Interviewer: Our starting design is a 74-residue minibinder against a bacterial bis(5'-nucleosyl)-tetraphosphatase (asymmetrical).

Target: MVAGGATSEDCVFCRIVRGEFETAFVAESDLAVAFRDLHPQAPTHVLVVPRVHVVALRDLDDDALAAGLLRLATEVARCEGLTEGGGFRVLTNDGPDAGQTVDHLHLHVLGGRPLPAPLA

Starting binder: SNAEMARKVQRRFLRAVDAVRKDLKAKELLEDFIEMMEEYLEKHGDEKTEMVSFFFLLKYMAKKLLAKVEKALQ

Predicted starting complex, target first:
Amino acid sequence: MVAGGATSEDCVFCRIVRGEFETAFVAESDLAVAFRDLHPQAPTHVLVVPRVHVVALRDLDDDALAAGLLRLATEVARCEGLTEGGGFRVLTNDGPDAGQTVDHLHLHVLGGRPLPAPLA
Amino acid sequence: SNAEMARKVQRRFLRAVDAVRKDLKAKELLEDFIEMMEEYLEKHGDEKTEMVSFFFLLKYMAKKLLAKVEKALQ
């Protein structure tokens, strides 16, 4: 979220965070929530999302939030059994070349099977 | 672009959601939105893009909201 803003009425992820859709959160903290991707690309596919509206990684300028997002992503991986097994991938897409289509920062936590080795 | 399409689809979804809050023709708006998503995802649902994942999420939430609206009309 840029300075001075909290959430946006024009953003579905903001409205999810506010509880408007009764989304089941697999984990949450004061700064972020985590919920399942409903079109998963791995046995574990969870989105970790700041509660405040931050558009993309380039707009993340709050150190506590940056750390909080990564810590919640790791907690998701732990709860999903990935830290005691085959591991997990965390990624975020910034901008159209990376394939970002939702204008609310989200980290993908992927795991539960071998993931493709090429990063691109 | 996928981002432009996603913004348009998101706005249409939120218009339907807001119609529920304002006691407007929410059932019709939700039904139309769901049909649009079903047609799109039938053709494109195997694509591994953020947009397709987002559209699955929107369709799911629209269906849940429609079920609540239909139950309230009984």
């Amino acid at each position: 979220m840029v300075a001075g803003g909290a959430t946006s009425e024009d953003c579905v992820f903001c409205r999810i965070v506010r509880g408007e859709f009764e989304t089941a959160f697999v984990a949450e903290s004061d700064l972020a929530v985590a919920f399942r991707d409903l079109h998963p690309q791995a046995p574990t596919h969870v989105l970790v999302v700041p509660r405040v509206h931050v558009v993309a990684l380039r707009d993340l300028d709050d150190d506590a939030l940056a750390a909080g997002l990564l810590r919640l992503a790791t907690e998701v991986a732990r709860c999903e059994g990935l830290t005691e097994g085959g591991g997990f991938r965390v990624l975020t897409n910034d901008g159209p070349d990376a394939g970002q289509t939702v204008d609310h920062l989200h980290l993908h936590v992927l795991g539960g099977r071998p993931l493709p080795a090429p990063l691109a | 672009s996928n981002a432009e399409m996603a913004r348009k689809v998101q706005r249409r979804f939120l218009r339907a959601v807001d119609a529920v809050r304002k006691d407007l023709k929410a059932k019709e708006l939700l039904e139309d939105f769901i049909e649009m998503m079903e047609e799109y995802l039938e053709k494109h649902g195997d694509e591994k893009t953020e947009m397709v994942s987002f559209f699955f999420l929107l369709k799911y939430m629209a269906k849940k909201l429609l079920a609540k609206v239909e139950k309230a009309l009984q």

How does it sit?

Designer: Mainly on helices 1 and 3. Binder Phe13, Leu14, Val17, Phe54, Leu58 and Met61 cover a hydrophobic patch around target Val12, Phe13, Ile16 and Phe21. Binder Glu50 hydrogen-bonds to target Asn93, His106, His108 and the Thr101 backbone. Binder Arg7, Asp18 and Lys68 form salt bridges with target Asp103, Arg15 and Glu22, respectively. All structures and binding effects here are computed, not measured.

Interviewer: With that as the reference, what does the step Met5→Leu/Ser53→Gly do?

Designer: It is predicted to be harmless, but no improvement, so the reference stays. Binder position 5 has no steady contact either way. Ser53 only grazes target Asp37, His39 and Gln41, so glycine probably has little to lose.

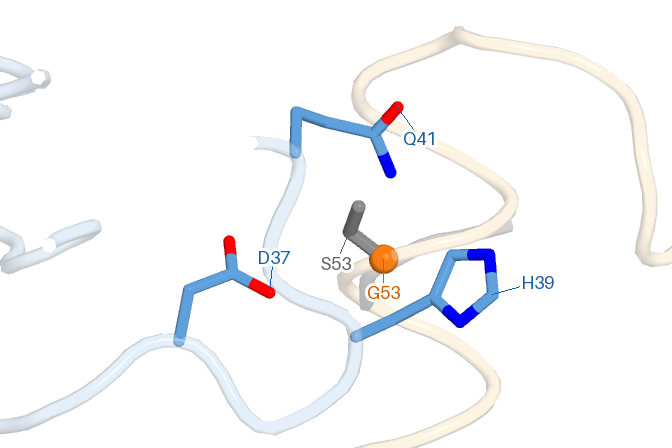
Ser53→Gly, with the old side chain gray, the new orange, and target Asp37, His39 and Gln41 blue. Throughout, dashed lines are the polar contacts of just the one model drawn; the text goes by what most predictions agree on, which may be fewer bonds.

Interviewer: And Ala6→Ser/Phe56→Gln?

Designer: That pair is predicted to be harmful. Binder Ser6 and Ser53 gain hydrogen bonds to the target's Thr101 backbone and Asp37, but binder Gln10 loses its bond to the target's Asp10 backbone. Gln56 still meets target His39, perhaps less snugly than an aromatic ring.

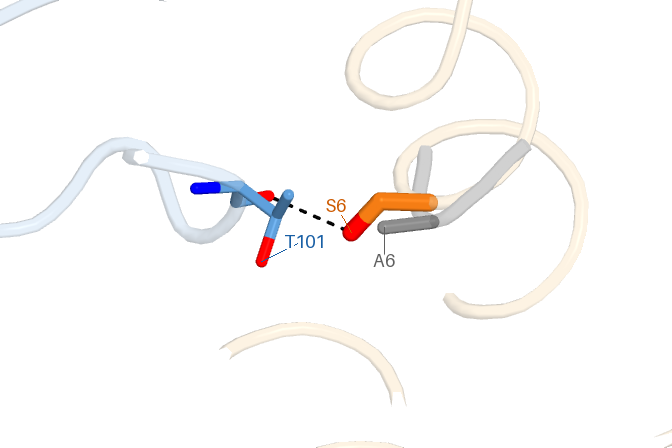
Ala6→Ser beside target Thr101.

Interviewer: What about Val17→Pro?

Designer: Very harmful, by prediction. Contact with target Phe21 disappears, along with binder Asp18's salt bridge and binder Phe54's contact with target Phe13. Proline cannot donate a backbone hydrogen bond, so it may distort helix 1.

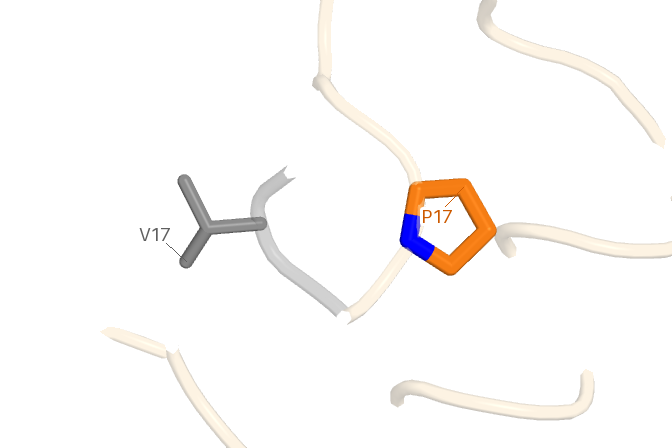
Val17→Pro, with the old binder laid onto the new pose.

Interviewer: How does Gly45→Lys/Glu50→Gln fare?

Designer: It is predicted to be very harmful. The binder loop at 45 loses its backbone bond to target His39, Gln50 keeps only the bond to target His108, and binder Met51 leaves target Thr101. A neutral amide may suit this polar site less than a carboxylate, though losing the flexible glycine could also matter.

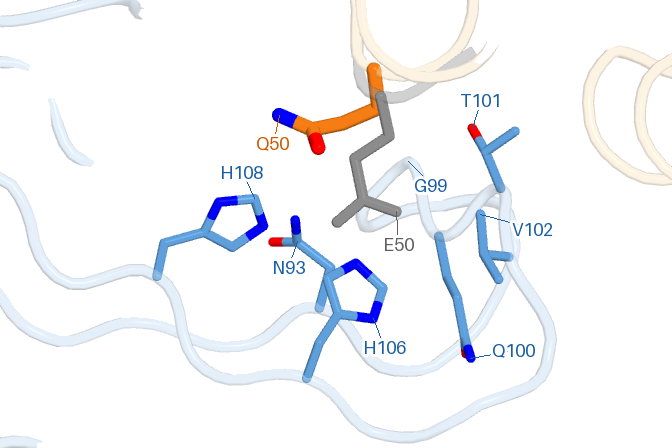
Glu50→Gln among target Asn93, Thr101, His106 and His108.

Interviewer: And Leu14→Tyr/Thr49→His/Glu50→Gln?

Designer: This step is also predicted to be very harmful. In the reference, Leu14 lies against target Asp10, Val12 and Arg15, while Thr49 has no steady contact. The variant cannot be placed reliably, so contacts cannot explain the result.

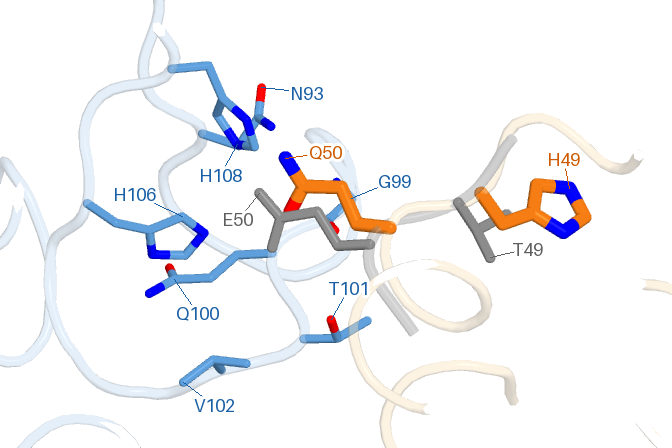
Glu50→Gln and Thr49→His, with target Asn93, Thr101, His106 and His108.

Interviewer: What comes of Met5→Leu/Lys8→Arg/Met51→Leu?

Designer: The combination is predicted to be helpful and becomes the reference. Binder positions 5 and 8 make no lasting contact. Leu51 still rests on target Thr101, without the earlier backbone hydrogen bond. The contacts don't explain the gain, and no single edit can take credit.

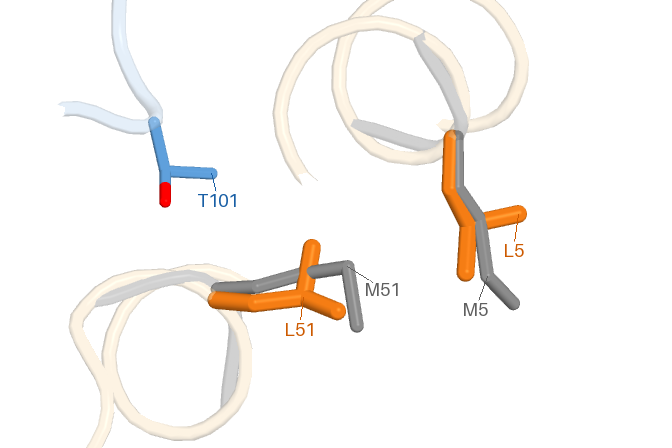
Met51→Leu and Met5→Leu, with target Thr101.

Interviewer: What about Ala6→Met?

Designer: It is predicted to be harmful. Methionine presses against target Thr101, which alanine only brushes, while binder Glu50 loses its packing against target His106. The extra bulk may disturb that neighbouring polar site.

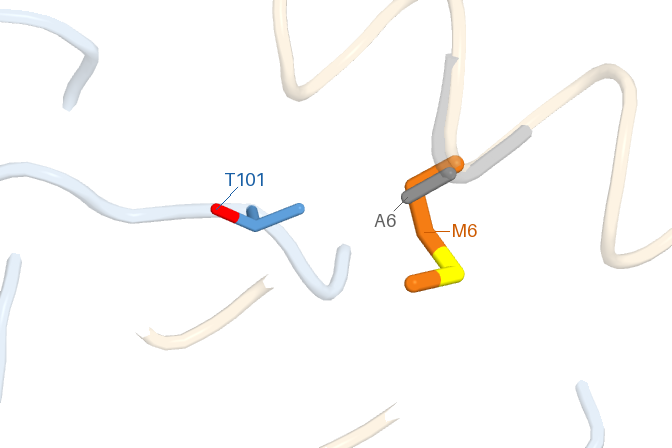
Ala6→Met beside target Thr101.

Interviewer: And Phe13→Tyr/Phe56→Tyr?

Designer: Together they are predicted to be very harmful. Binder Tyr13 still meets target Val12 and Phe21, and Tyr56 still meets target His39, so the contacts offer no explanation. Burying a hydroxyl without a partner is one possible cost.

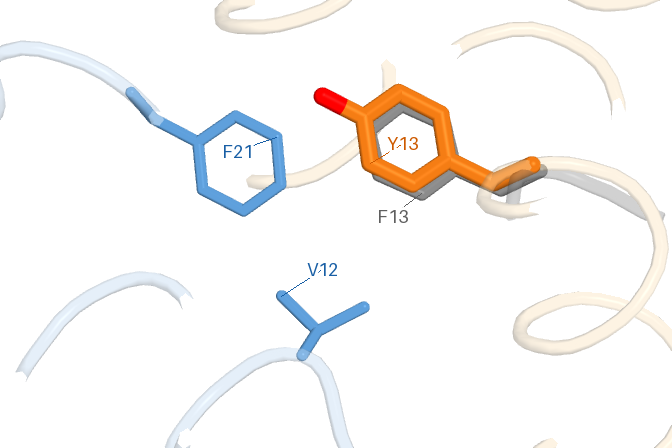
Phe13→Tyr with target Val12 and Phe21.

Interviewer: What does Leu58→Arg do?

Designer: The edit is predicted to be very harmful. Leucine sits against target Val12, whereas the arginine variant has no dependable placement. A long, charged side chain probably cannot be accommodated on that hydrophobic patch.

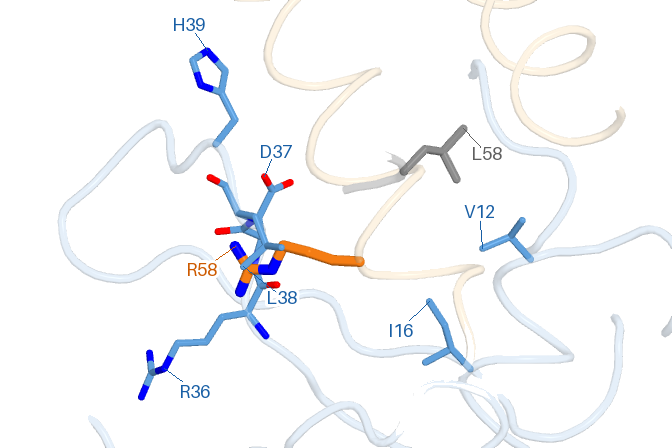
Leu58→Arg laid onto the earlier design's pose, with target Val12, Ile16, Asp37 and Leu38.

Interviewer: And Met61→Leu?

Designer: That is predicted to be helpful, and it joins the reference. Leu61 keeps the contacts with target Ile16 and Phe21. Binder Leu57 shifts from target Leu38 to Ile16, and binder Lys64 gains hydrogen bonds to the backbone of target Phe21 and Glu22. The shorter, branched side chain may let helix 3 settle better.

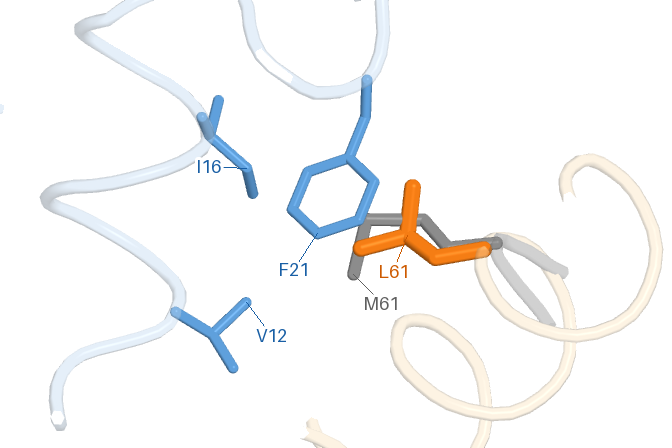
Met61→Leu with target Val12, Ile16 and Phe21.

Interviewer: How about Leu24→Pro/Tyr60→His?

Designer: This pair is predicted to be very helpful, and both edits enter the reference. Binder position 24 has no steady contact, and His60 lies against target Leu38 as tyrosine does. Binder Arg21 gains a hydrogen bond to the target's Glu20 backbone. Proline may steady the loop just after Arg21, but the edits' contributions cannot be separated.

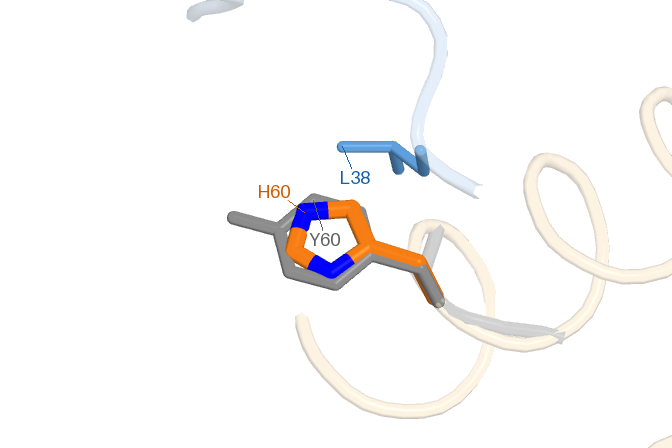
Tyr60→His beside target Leu38.

Interviewer: What happens with Glu50→Asp/Leu51→Asn/Phe54→Gln?

Designer: The step is predicted to be harmful. The shorter Asp50 bonds to target His106 and the Thr101 and Val102 backbone, but misses Asn93 and His108. Gln54 keeps target Val102 while losing Val12 and Phe13. New hydrogen bonds from binder Asn51 to target Thr101 and binder Ser53 to target Asp37 apparently don't compensate.

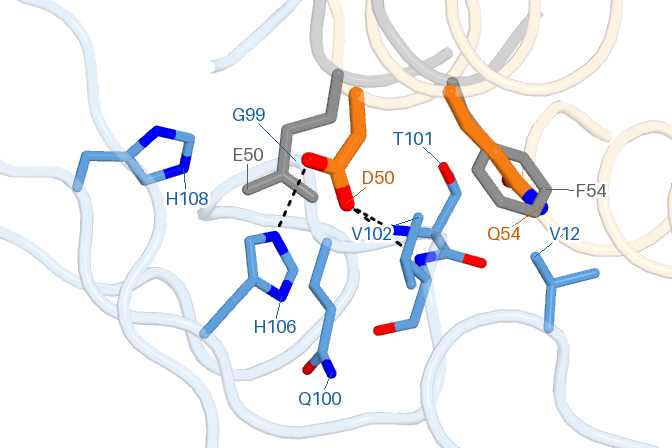
Glu50→Asp and Phe54→Gln, with target Val12, Thr101, Val102, His106 and His108.

Interviewer: And Leu14→Val?

Designer: Neutral, in the prediction, so the reference keeps leucine. Valine holds on to target Asp10 and Arg15 but loses Cys11 and Val12, while binder Gln10 gains packing against target Asp10. Leucine's full reach seems dispensable.

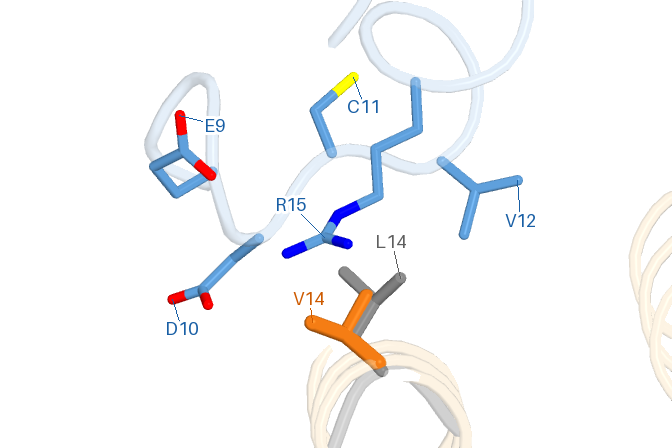
Leu14→Val with target Asp10, Cys11, Val12 and Arg15.

Interviewer: What about Arg11→Asn?

Designer: It is predicted to be harmless, with no gain to carry forward. Arginine has no steady partner on the target, and asparagine only skims target Asp10.

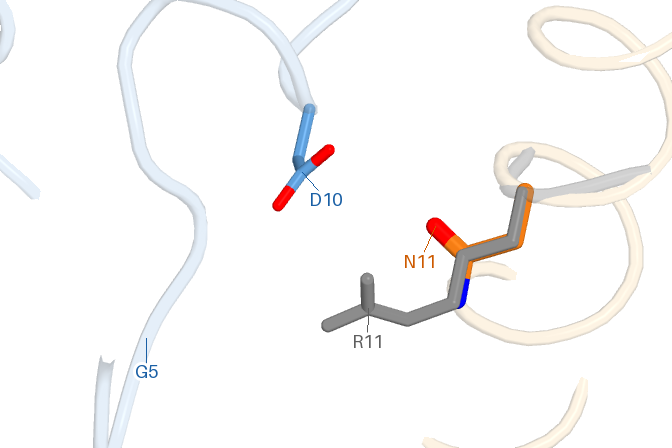
Arg11→Asn with target Gly5 and Asp10.

Interviewer: And Arg11→Tyr?

Designer: The prediction is again neutral, and the reference stands. Neither side chain engages the target consistently, which may be why this position accepts such different chemistry.

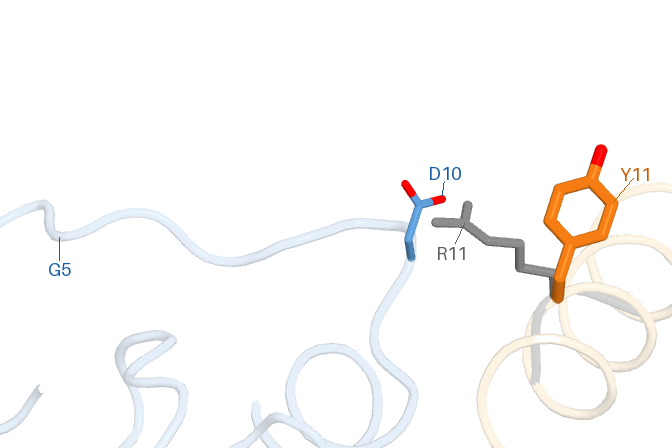
Arg11→Tyr with target Gly5 and Asp10.

Interviewer: How does Phe13→Met/Arg21→Val/Phe54→Val fare?

Designer: These edits are predicted to be harmful together. Met13 hardly reaches target Val12 and Phe21. Val21 gives up the salt bridge and backbone bond with target Glu20, though it also removes a like charge near target Arg15. Val54 retains only target Val102. Binder Gln10 and Leu14 lose contacts too, and thinner hydrophobic coverage probably helps outweigh binder Glu50's gains around target Thr101.

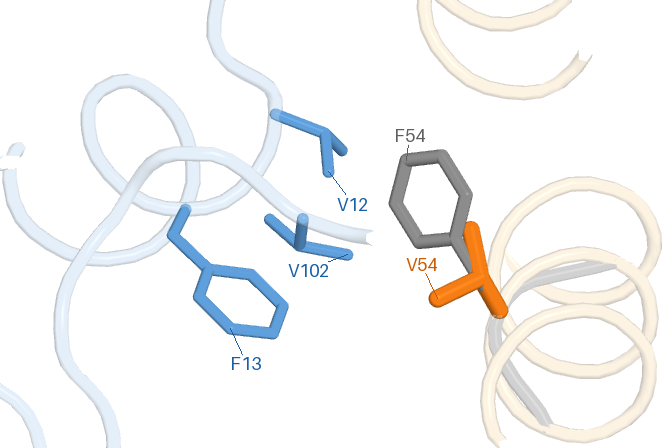
Phe54→Val with target Val12, Phe13 and Val102.

Interviewer: What about Pro24→Leu/Leu51→Met/His60→Tyr?

Designer: Restoring those starting residues is predicted to be very harmful. Met51 regains its backbone bond to target Thr101, and Tyr60 still meets target Leu38. However, binder Arg21 loses its bond to the target's Glu20 backbone, and binder Leu57 loses target Phe13. This fits the earlier benefit of Pro24 with His60, although position 24 itself stays off the interface.

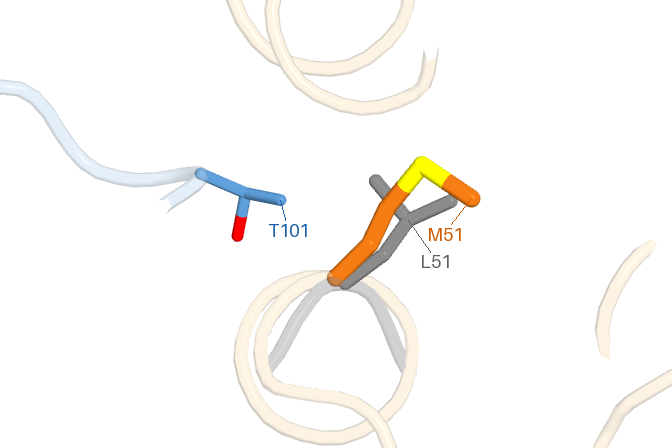
Leu51→Met beside target Thr101.

Interviewer: And Lys48→Thr/Glu50→Ser/Ser53→Lys?

Designer: That step is predicted to be harmful. Thr48 keeps contact with target Gln41, and Lys53 adds a salt bridge to target Asp37 and a bond to the target's His39 backbone. But Ser50 trades glutamate's network for a bond to the target's Gly99 backbone, and binder Phe54 loses target Val12 and Phe13. Those losses seem to dominate.

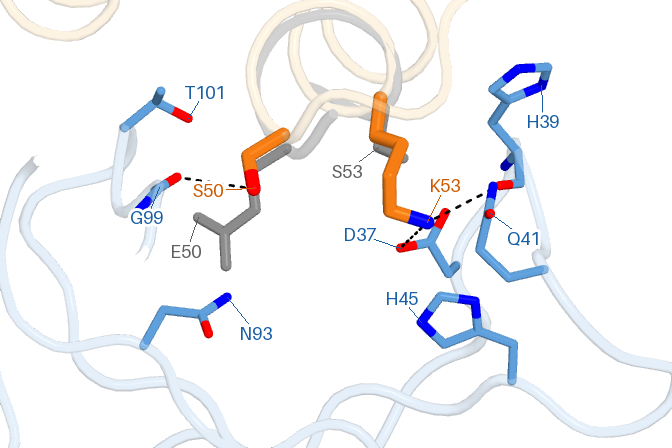
Glu50→Ser and Ser53→Lys, with target Asp37, His39, Asn93, Gly99 and Thr101.

Interviewer: Which design is best overall?

Designer: The one carrying Met5→Leu/Lys8→Arg/Leu24→Pro/Met51→Leu/Tyr60→His/Met61→Leu. It is predicted to be far better than the start, and its interface is modelled with confidence.

Final binder: SNAELARRVQRRFLRAVDAVRKDPKAKELLEDFIEMMEEYLEKHGDEKTELVSFFFLLKHLAKKLLAKVEKALQ

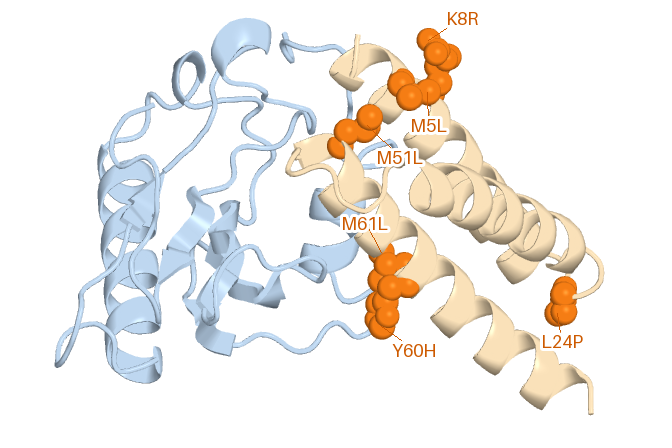
The final complex, with the target pale blue, the binder pale orange, and side chains that differ from the start as orange spheres.

Interviewer: So what does this target want from a binder?

Designer: The predictions favor nonpolar cover over target Val12, Phe13, Ile16 and Phe21. On the binder, that means phenylalanine at 13 and 54, valine at 17, and leucine at 57, 58 and 61, with single edits supporting 17, 58 and 61. They also favor glutamate at 50, which has the reach and charge for the site around target Asn93, His106 and His108. Every replacement there fares worse, though always alongside other edits.

Around that core, the favored binder keeps salt bridges through Arg7, Asp18, Arg21 and Lys68, bonds to the target backbone through Gln10, Arg21 and Lys64, and carries Pro24 together with His60. Binder position 11 is tolerant, and 14 accepts valine. The predictions argue against proline at 17, arginine at 58, bulk at 6 and paired tyrosines at 13 and 56, and against adding polar contacts at the expense of those made by binder Glu50 and Phe54.